Antibody Fv design against an XRE family transcriptional regulator

Target, an XRE family transcriptional regulator or one domain of it: MDENTPDVVTVADDDILANRILPGIRALREHLGCSLQEALIMFTERYEVLRVERPDEFSQPRDEYWNGFYS

Starting Fv, numbered sequentially along each chain: VH: EVQLVQSGAEVKKPGESLKISCKASGYTFTSYLDGWVRQMPGKGLEWMGIIFPLPGIIRYSPSFQGQVTISADKSISTAYLQWSSLKASDTAMYYCARIGKGEVFSPYWGQGTLVTVSS VL: DIQMTQSPSSLSASVGDRVTITCQASQDIDDVLNWYQQKPGKAPKLLIYDAKKLYTGVPSRFSGSGSGTDFTLTISSLQPEDIATYYCQQDDITLIWTFGQGTKVEIK

The predicted pose of the binder on its target:
Amino acid sequence: MDENTPDVVTVADDDILANRILPGIRALREHLGCSLQEALIMFTERYEVLRVERPDEFSQPRDEYWNGFYS
Amino acid sequence: EVQLVQSGAEVKKPGESLKISCKASGYTFTSYLDGWVRQMPGKGLEWMGIIFPLPGIIRYSPSFQGQVTISADKSISTAYLQWSSLKASDTAMYYCARIGKGEVFSPYWGQGTLVTVSS
Amino acid sequence: DIQMTQSPSSLSASVGDRVTITCQASQDIDDVLNWYQQKPGKAPKLLIYDAKKLYTGVPSRFSGSGSGTDFTLTISSLQPEDIATYYCQQDDITLIWTFGQGTKVEIK
Repeated sequence: MDENTPDVVTVADDDILANRILPGIRALREHLGCSLQEALIMFTERYEVLRVERPDEFSQPRDEYWNGFYS
Repeated sequence: EVQLVQSGAEVKKPGESLKISCKASGYTFTSYLDGWVRQMPGKGLEWMGIIFPLPGIIRYSPSFQGQVTISADKSISTAYLQWSSLKASDTAMYYCARIGKGEVFSPYWGQGTLVTVSS
Repeated sequence: DIQMTQSPSSLSASVGDRVTITCQASQDIDDVLNWYQQKPGKAPKLLIYDAKKLYTGVPSRFSGSGSGTDFTLTISSLQPEDIATYYCQQDDITLIWTFGQGTKVEIK
């Protein structure tokens, strides 16, 4: 890994893996100083990275992960 | 630079179908969502719905649920808004807005698509 | 669902005047409120996000305040190029966008 690669934002990783979507988004919003919907975008981007890099640590399978978040 | 380009103006008759598009150019978004906003002549902005293609989520405003279909083709970074049967009351400007990580965090707005529906 | 009510519906002011526009949410939305400017025939442009944060490139004469249910957009010294309609907008985490009805700002 290139140690000088900028700024992987990991503050929400535990929340992502544990399916704590709202807390994770809130942590990203606070950390990045961005809008709530921009934090959701960042959450989803990190989610996809973690699905590739740490798949066995997720509490929910991919096709169920978002079910309780949107009606 | 990053641009959202919407399909051109449409003149239609009541009962006809229509599908309009909104496409990003100048950048490939990896994660984004697109909202559709209606503005009737002389009126304010009305949110119609949103699509978030990567997780596969679509939400409609209650006023537009069942009235339009929102869809996307992620492979070409394009969102769509479509009607199966247009009404004269669908005459309006339609904007798309994209929230995504481009060069900066910002909402990006398309130029609008004017839809005119007249008998 | 959340309703956003703007006041006034329109206003006229002179160049150099301080202009204030208010927005009231039907329930507590914390600071999750944006302000947009729209000129005729153009797409809306973001001015303020999260109630108070000035968007990149927006002149410093624009400012936002408030939290909870009551929000204000202020133009400290109105300029001719500020003639537009201004909208507050709530963008909920559940992907619901709600716009106020707009405030048309004109020069006397």

However plausible, the structures and binding effects here are predictions, not measurements.

Design 1. VH K101R + VL W97Y scores below the starting Fv, which remains the incumbent. VH K101 only grazes target I41, M42 and E45, while VL W97 hydrogen-bonds to target Q37. The mutant has no reliable pose, so losing that bond is only a possible cause.

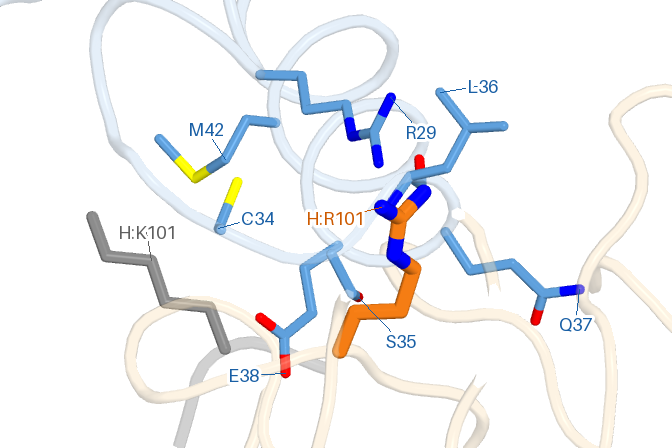
VH K101R overlaid on the earlier pose near target Q37, E38 and M42, with the old side chain gray, the new orange and target residues blue. Throughout, dashed lines are the polar contacts of just the one model drawn; the discussion ignores those that don't recur across predictions.

Design 2. VH P107Q + VL I93V has higher predicted affinity and becomes the incumbent. VH 107 gives up a marginal touch on target E38. The smaller VL V93 keeps target I25 and L36 and trades L40 for F69. Elsewhere, VH S31 and L54 gain contacts with target E45, and VH R59 with Y70. Neither mutation can be credited alone.

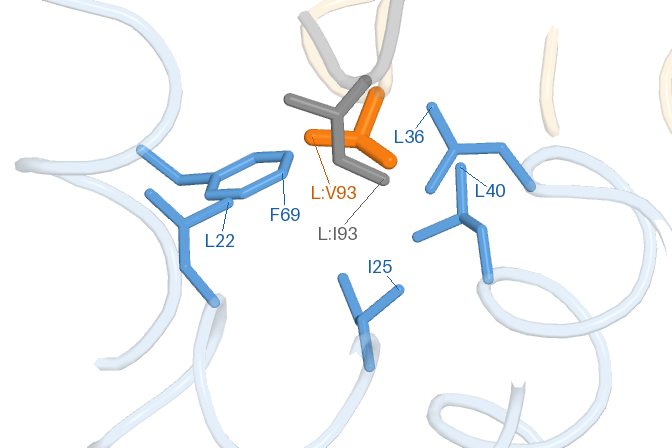
VL I93V among target I25, L36, L40 and F69.

Design 3. VH L54I weakens predicted binding. Leucine lies against target T44, E45 and E48, whereas isoleucine keeps only E48, and VL V93 also loses target I25. Branching closer to the backbone probably fits this stretch of helix less well.

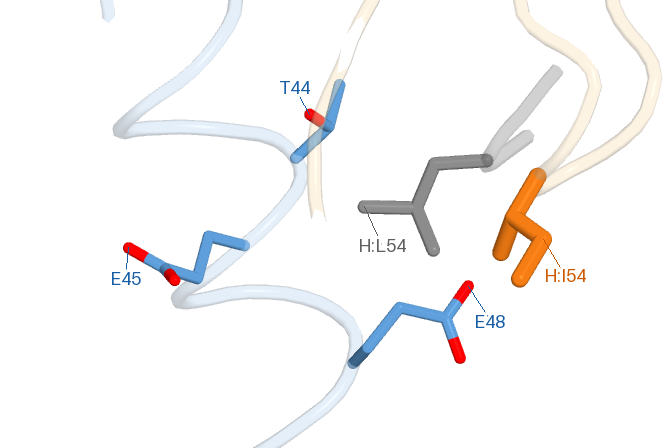
VH L54I beside target T44, E45 and E48.

Design 4. VH S31D + I99L + F105M + VL D50P scores far below the incumbent, with no dependable pose. VH I99 and F105 ordinarily rest on target Q37 and E38, respectively. Charge suggests two liabilities: VH D31 puts an acid where serine hydrogen-bonds to target E45, and VL P50 cannot keep the salt bridge to target R29.

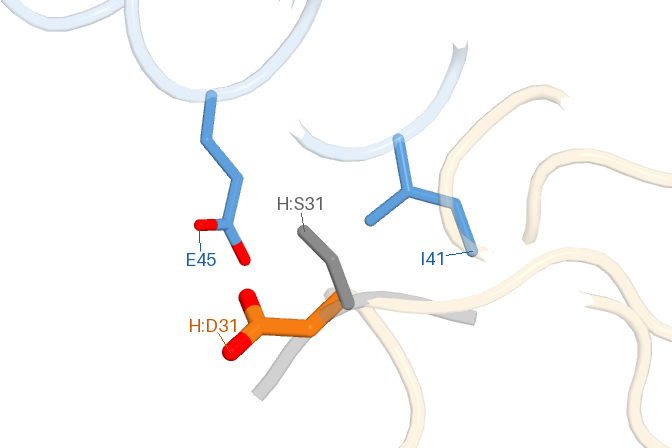
VH S31D overlaid on the earlier pose near target I41 and E45.

Design 5. VL D91R is predicted to impair binding severely. The aspartate only brushes target Q37, and the mutant cannot be placed with confidence. So light a contact explains little, though a long, oppositely charged side chain may not fit here.

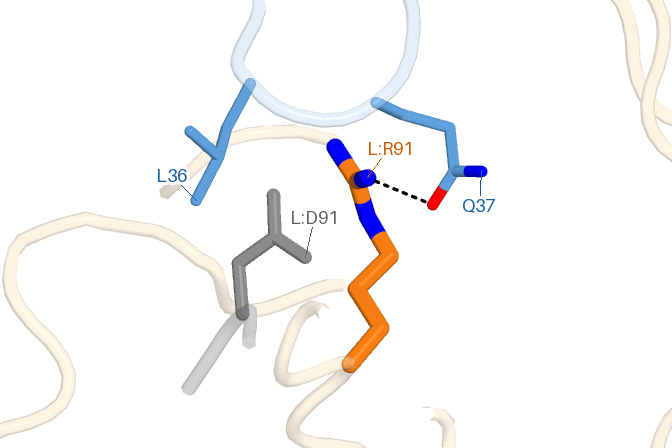
VL D91R near target L36 and Q37.

Design 6. For VH F52L + I99G + F105L + VL V32A, the predicted effect is negative. VH L52 keeps target L40 but loses I41 and T44, VH G99 gives up Q37, and VL A32 hardly reaches L36. VH L105 moves from target E38 to Q37. New hydrogen bonds, from the VH E103 backbone to target E38 and from VL D91 to Q37, apparently cannot offset the thinner packing.

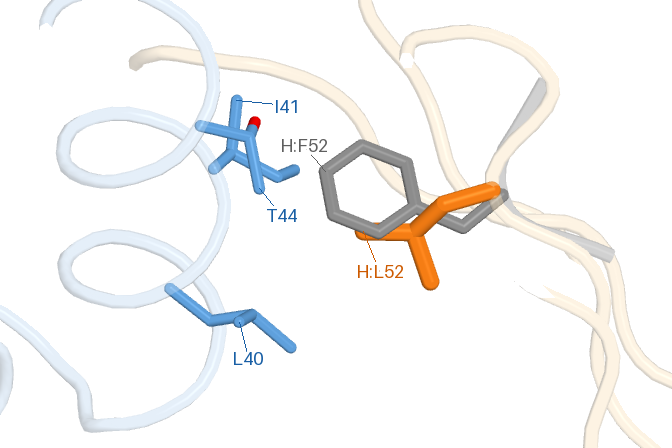
VH F52L against target L40, I41 and T44.

Design 7. VH S31D + L54M + K101R + F105Y gives much lower predicted affinity and no trustworthy pose. In the incumbent, VH S31, L54 and K101 all meet target E45, the lysine through a salt bridge, and VH F105 contacts E38. An acid beside target E45 is again suspect, but is not tested alone.

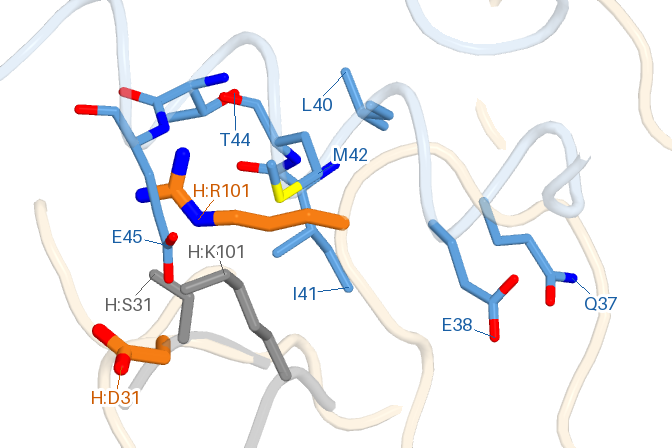
VH K101R and S31D overlaid on the earlier pose near target E38, I41, M42 and E45.

Design 8. With VL D92Q, predicted binding is far weaker. The aspartate scarcely meets target L36, and no convincing pose emerges for the glutamine. The contacts do not explain this loss.

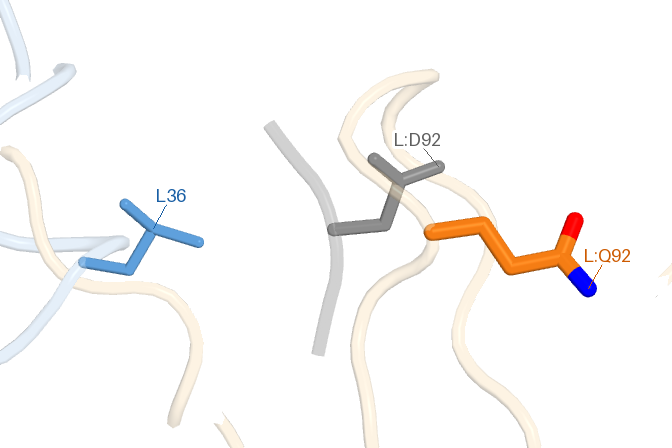
VL D92Q overlaid on the earlier pose near target L36.

Design 9. VH P55I is predicted to improve binding and joins the incumbent. Both residues contact target T44 and W66, so the gain involves no new partner. Isoleucine may cover the tryptophan better, or removing proline may relax CDR-H2.

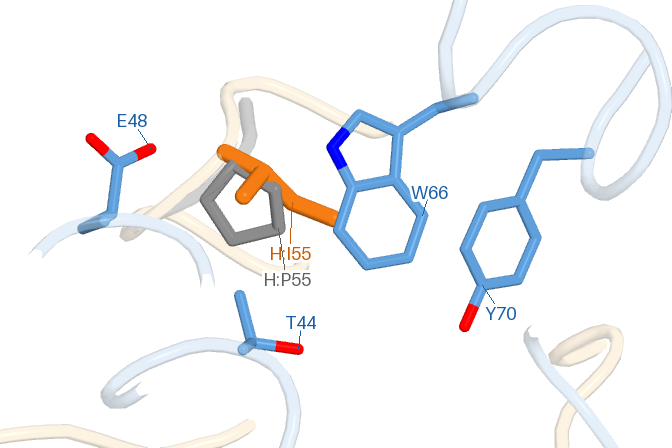
VH P55I near target T44 and W66.

Design 10. The predicted effect of VL L95F is strongly negative. Leucine sits against target Y70, while the phenylalanine mutant yields no reliable pose. The ring is perhaps too bulky for this spot.

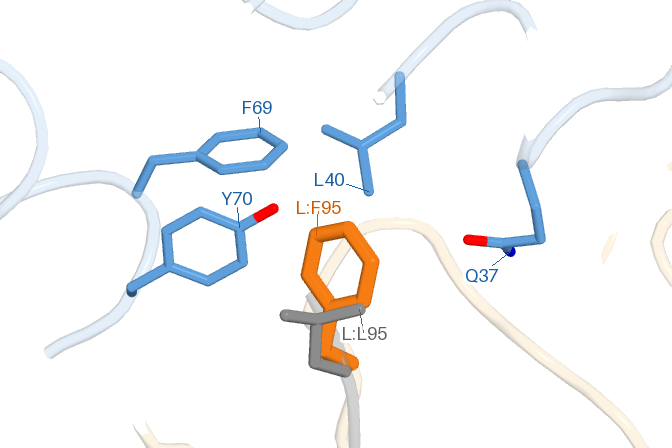
VL L95F overlaid on the earlier pose near target F69 and Y70.

Design 11. VH S31A + K101R + F105L + VL V93I scores above the incumbent and replaces it. VH A31 still touches target E45, without the hydrogen bond. VH R101 shifts the salt bridge from target E45 to E38, and VH L105 adds a backbone hydrogen bond to E38. VL I93 retains target I25, L36, L40 and F69 but drops a backbone bond to Y70. VL K53 also leaves the like-charged target R29 and bonds to the G33 backbone. Anchoring target E38 may drive the gain, though no mutation is isolated.

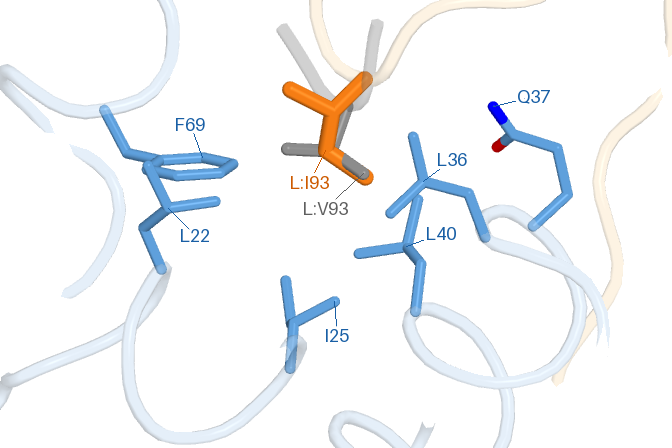
VL V93I among target I25, L36, L40 and F69.

Design 12. VH L33M + R59K + R101I + VL D50G lowers predicted affinity sharply, leaving no credible pose. VH L33 normally contacts target Q37 and L40, and VH R59 contacts Y70. A likely problem is the removal of both the VH R101 salt bridge to target E38 and the VL D50 bridge to target R29.

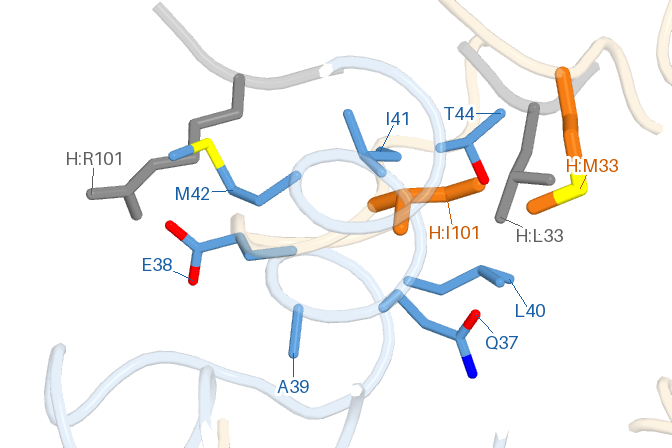
VH R101I and L33M overlaid on the earlier pose near target Q37, E38, L40 and M42.

Design 13. Predicted binding is weaker for VH F52Y + G56S + V104P + VL I93V. VH Y52 hydrogen-bonds to target T44 but leaves L40, and VL V93 exchanges target F69 for a backbone bond to Y70. VH 56 and 104 contribute little contact before or after. VH R101 and L105 lose their bonds to target E38, possibly because the neighboring proline reshapes CDR-H3.

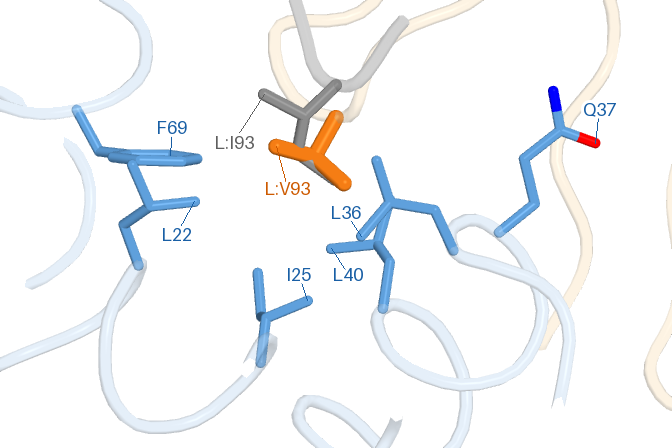
VL I93V near target I25, L36, L40 and F69.

Design 14. VL D91E + W97Y scores far below the incumbent. Both new residues hydrogen-bond to target Q37, replacing the backbone bond of VL D91 and the packing of both old residues. The Fv seems to shift, gaining target L22 and further contacts at F69 and Y70, while VH A31, L54 and L105 lose interactions with target E45, E48 and E38, respectively.

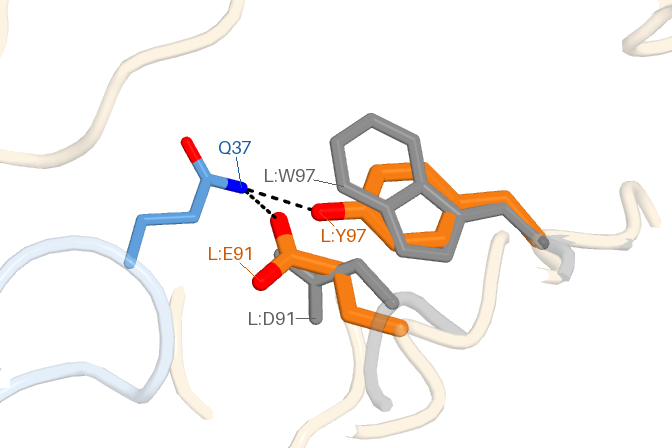
VL D91E and W97Y at target Q37, with the old binder overlaid on the new pose.

Design 15. VL D91E + I93V has a negative predicted effect. VL E91 touches target Q37 without the backbone bond, and VL V93 gains target L22 but loses L40 and F69. The VH R101 salt bridge moves from target E38 to E45, and VH L105 loses its bond to E38. The longer acid may disturb the fit around target Q37.

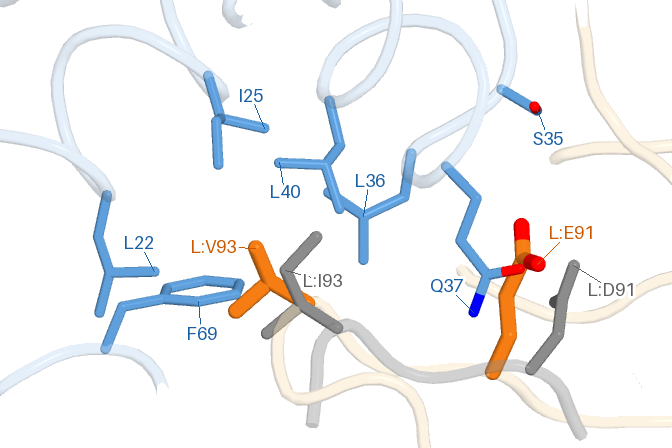
VL I93V and D91E near target L22, L36, Q37, L40 and F69.

Design 16. VH F52Y + R59S + L105N + VL Y49Q is predicted to impair binding greatly. VH Y52 keeps its packing and hydrogen-bonds to target T44, while VL Q49 still meets target S35. However, VH S59 and N105 disengage from target Y70 and E38, and VH R101 loses its salt bridge. These losses plausibly outweigh the added bond.

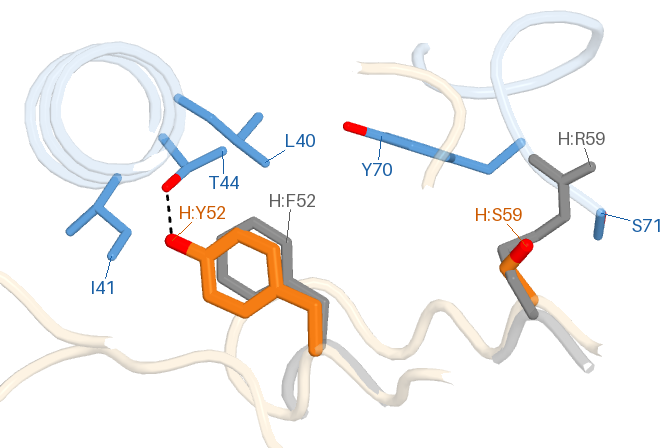
VH F52Y and R59S near target L40, T44 and Y70.

Design 17. For VH A31P + F52L + R101L + VL V32T, predicted affinity is much lower. VH P31 adds target I41, VL T32 keeps L36, and VH L52 loses T44. VH L101 lies against target I41 and M42 but cannot form a salt bridge to E38, suggesting that nonpolar contact is a poor substitute there.

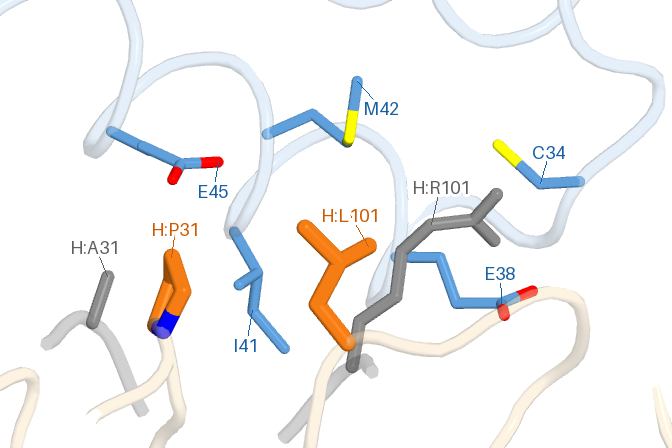
VH R101L and A31P near target E38, I41, M42 and E45.

The best Fv is design 11, which scores far above the start and has a moderately confident predicted interface. It carries VH S31A + P55I + K101R + F105L + P107Q, with VL 93 back at isoleucine.

Final sequence: VH: EVQLVQSGAEVKKPGESLKISCKASGYTFTAYLDGWVRQMPGKGLEWMGIIFPLIGIIRYSPSFQGQVTISADKSISTAYLQWSSLKASDTAMYYCARIGRGEVLSQYWGQGTLVTVSS VL: DIQMTQSPSSLSASVGDRVTITCQASQDIDDVLNWYQQKPGKAPKLLIYDAKKLYTGVPSRFSGSGSGTDFTLTISSLQPEDIATYYCQQDDITLIWTFGQGTKVEIK

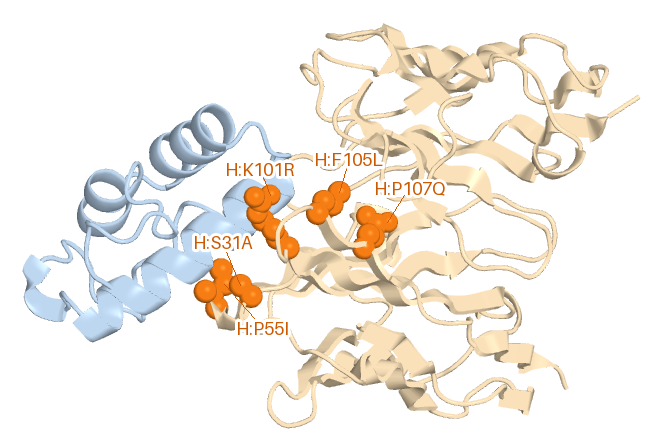
The final complex, with the target pale blue, the binder pale orange and side chains that differ from the start as orange spheres.

The predictions favor nonpolar coverage of the target's helices and aromatic loop. VL I93 spans target I25, L36, L40 and F69, with valine also workable. VH F52 covers target L40 and T44, VH L54 covers T44 and E48, VH I55 meets W66, and VL L95 meets Y70 alongside VH I57 and R59. Single mutations support leucine at VH 54 and VL 95, and isoleucine at VH 55.

They also favor complementary charge, with VL D31 and D50 facing target R29, and VH R101 facing target E38 backed by the VH L105 backbone. Around target Q37, they favor keeping VL D91, D92 and W97. On less direct evidence from combined mutations, they argue against an acid at VH 31, an uncharged VH 101 or VL 50, replacing VH F52, and trading established packing for extra hydrogen bonds.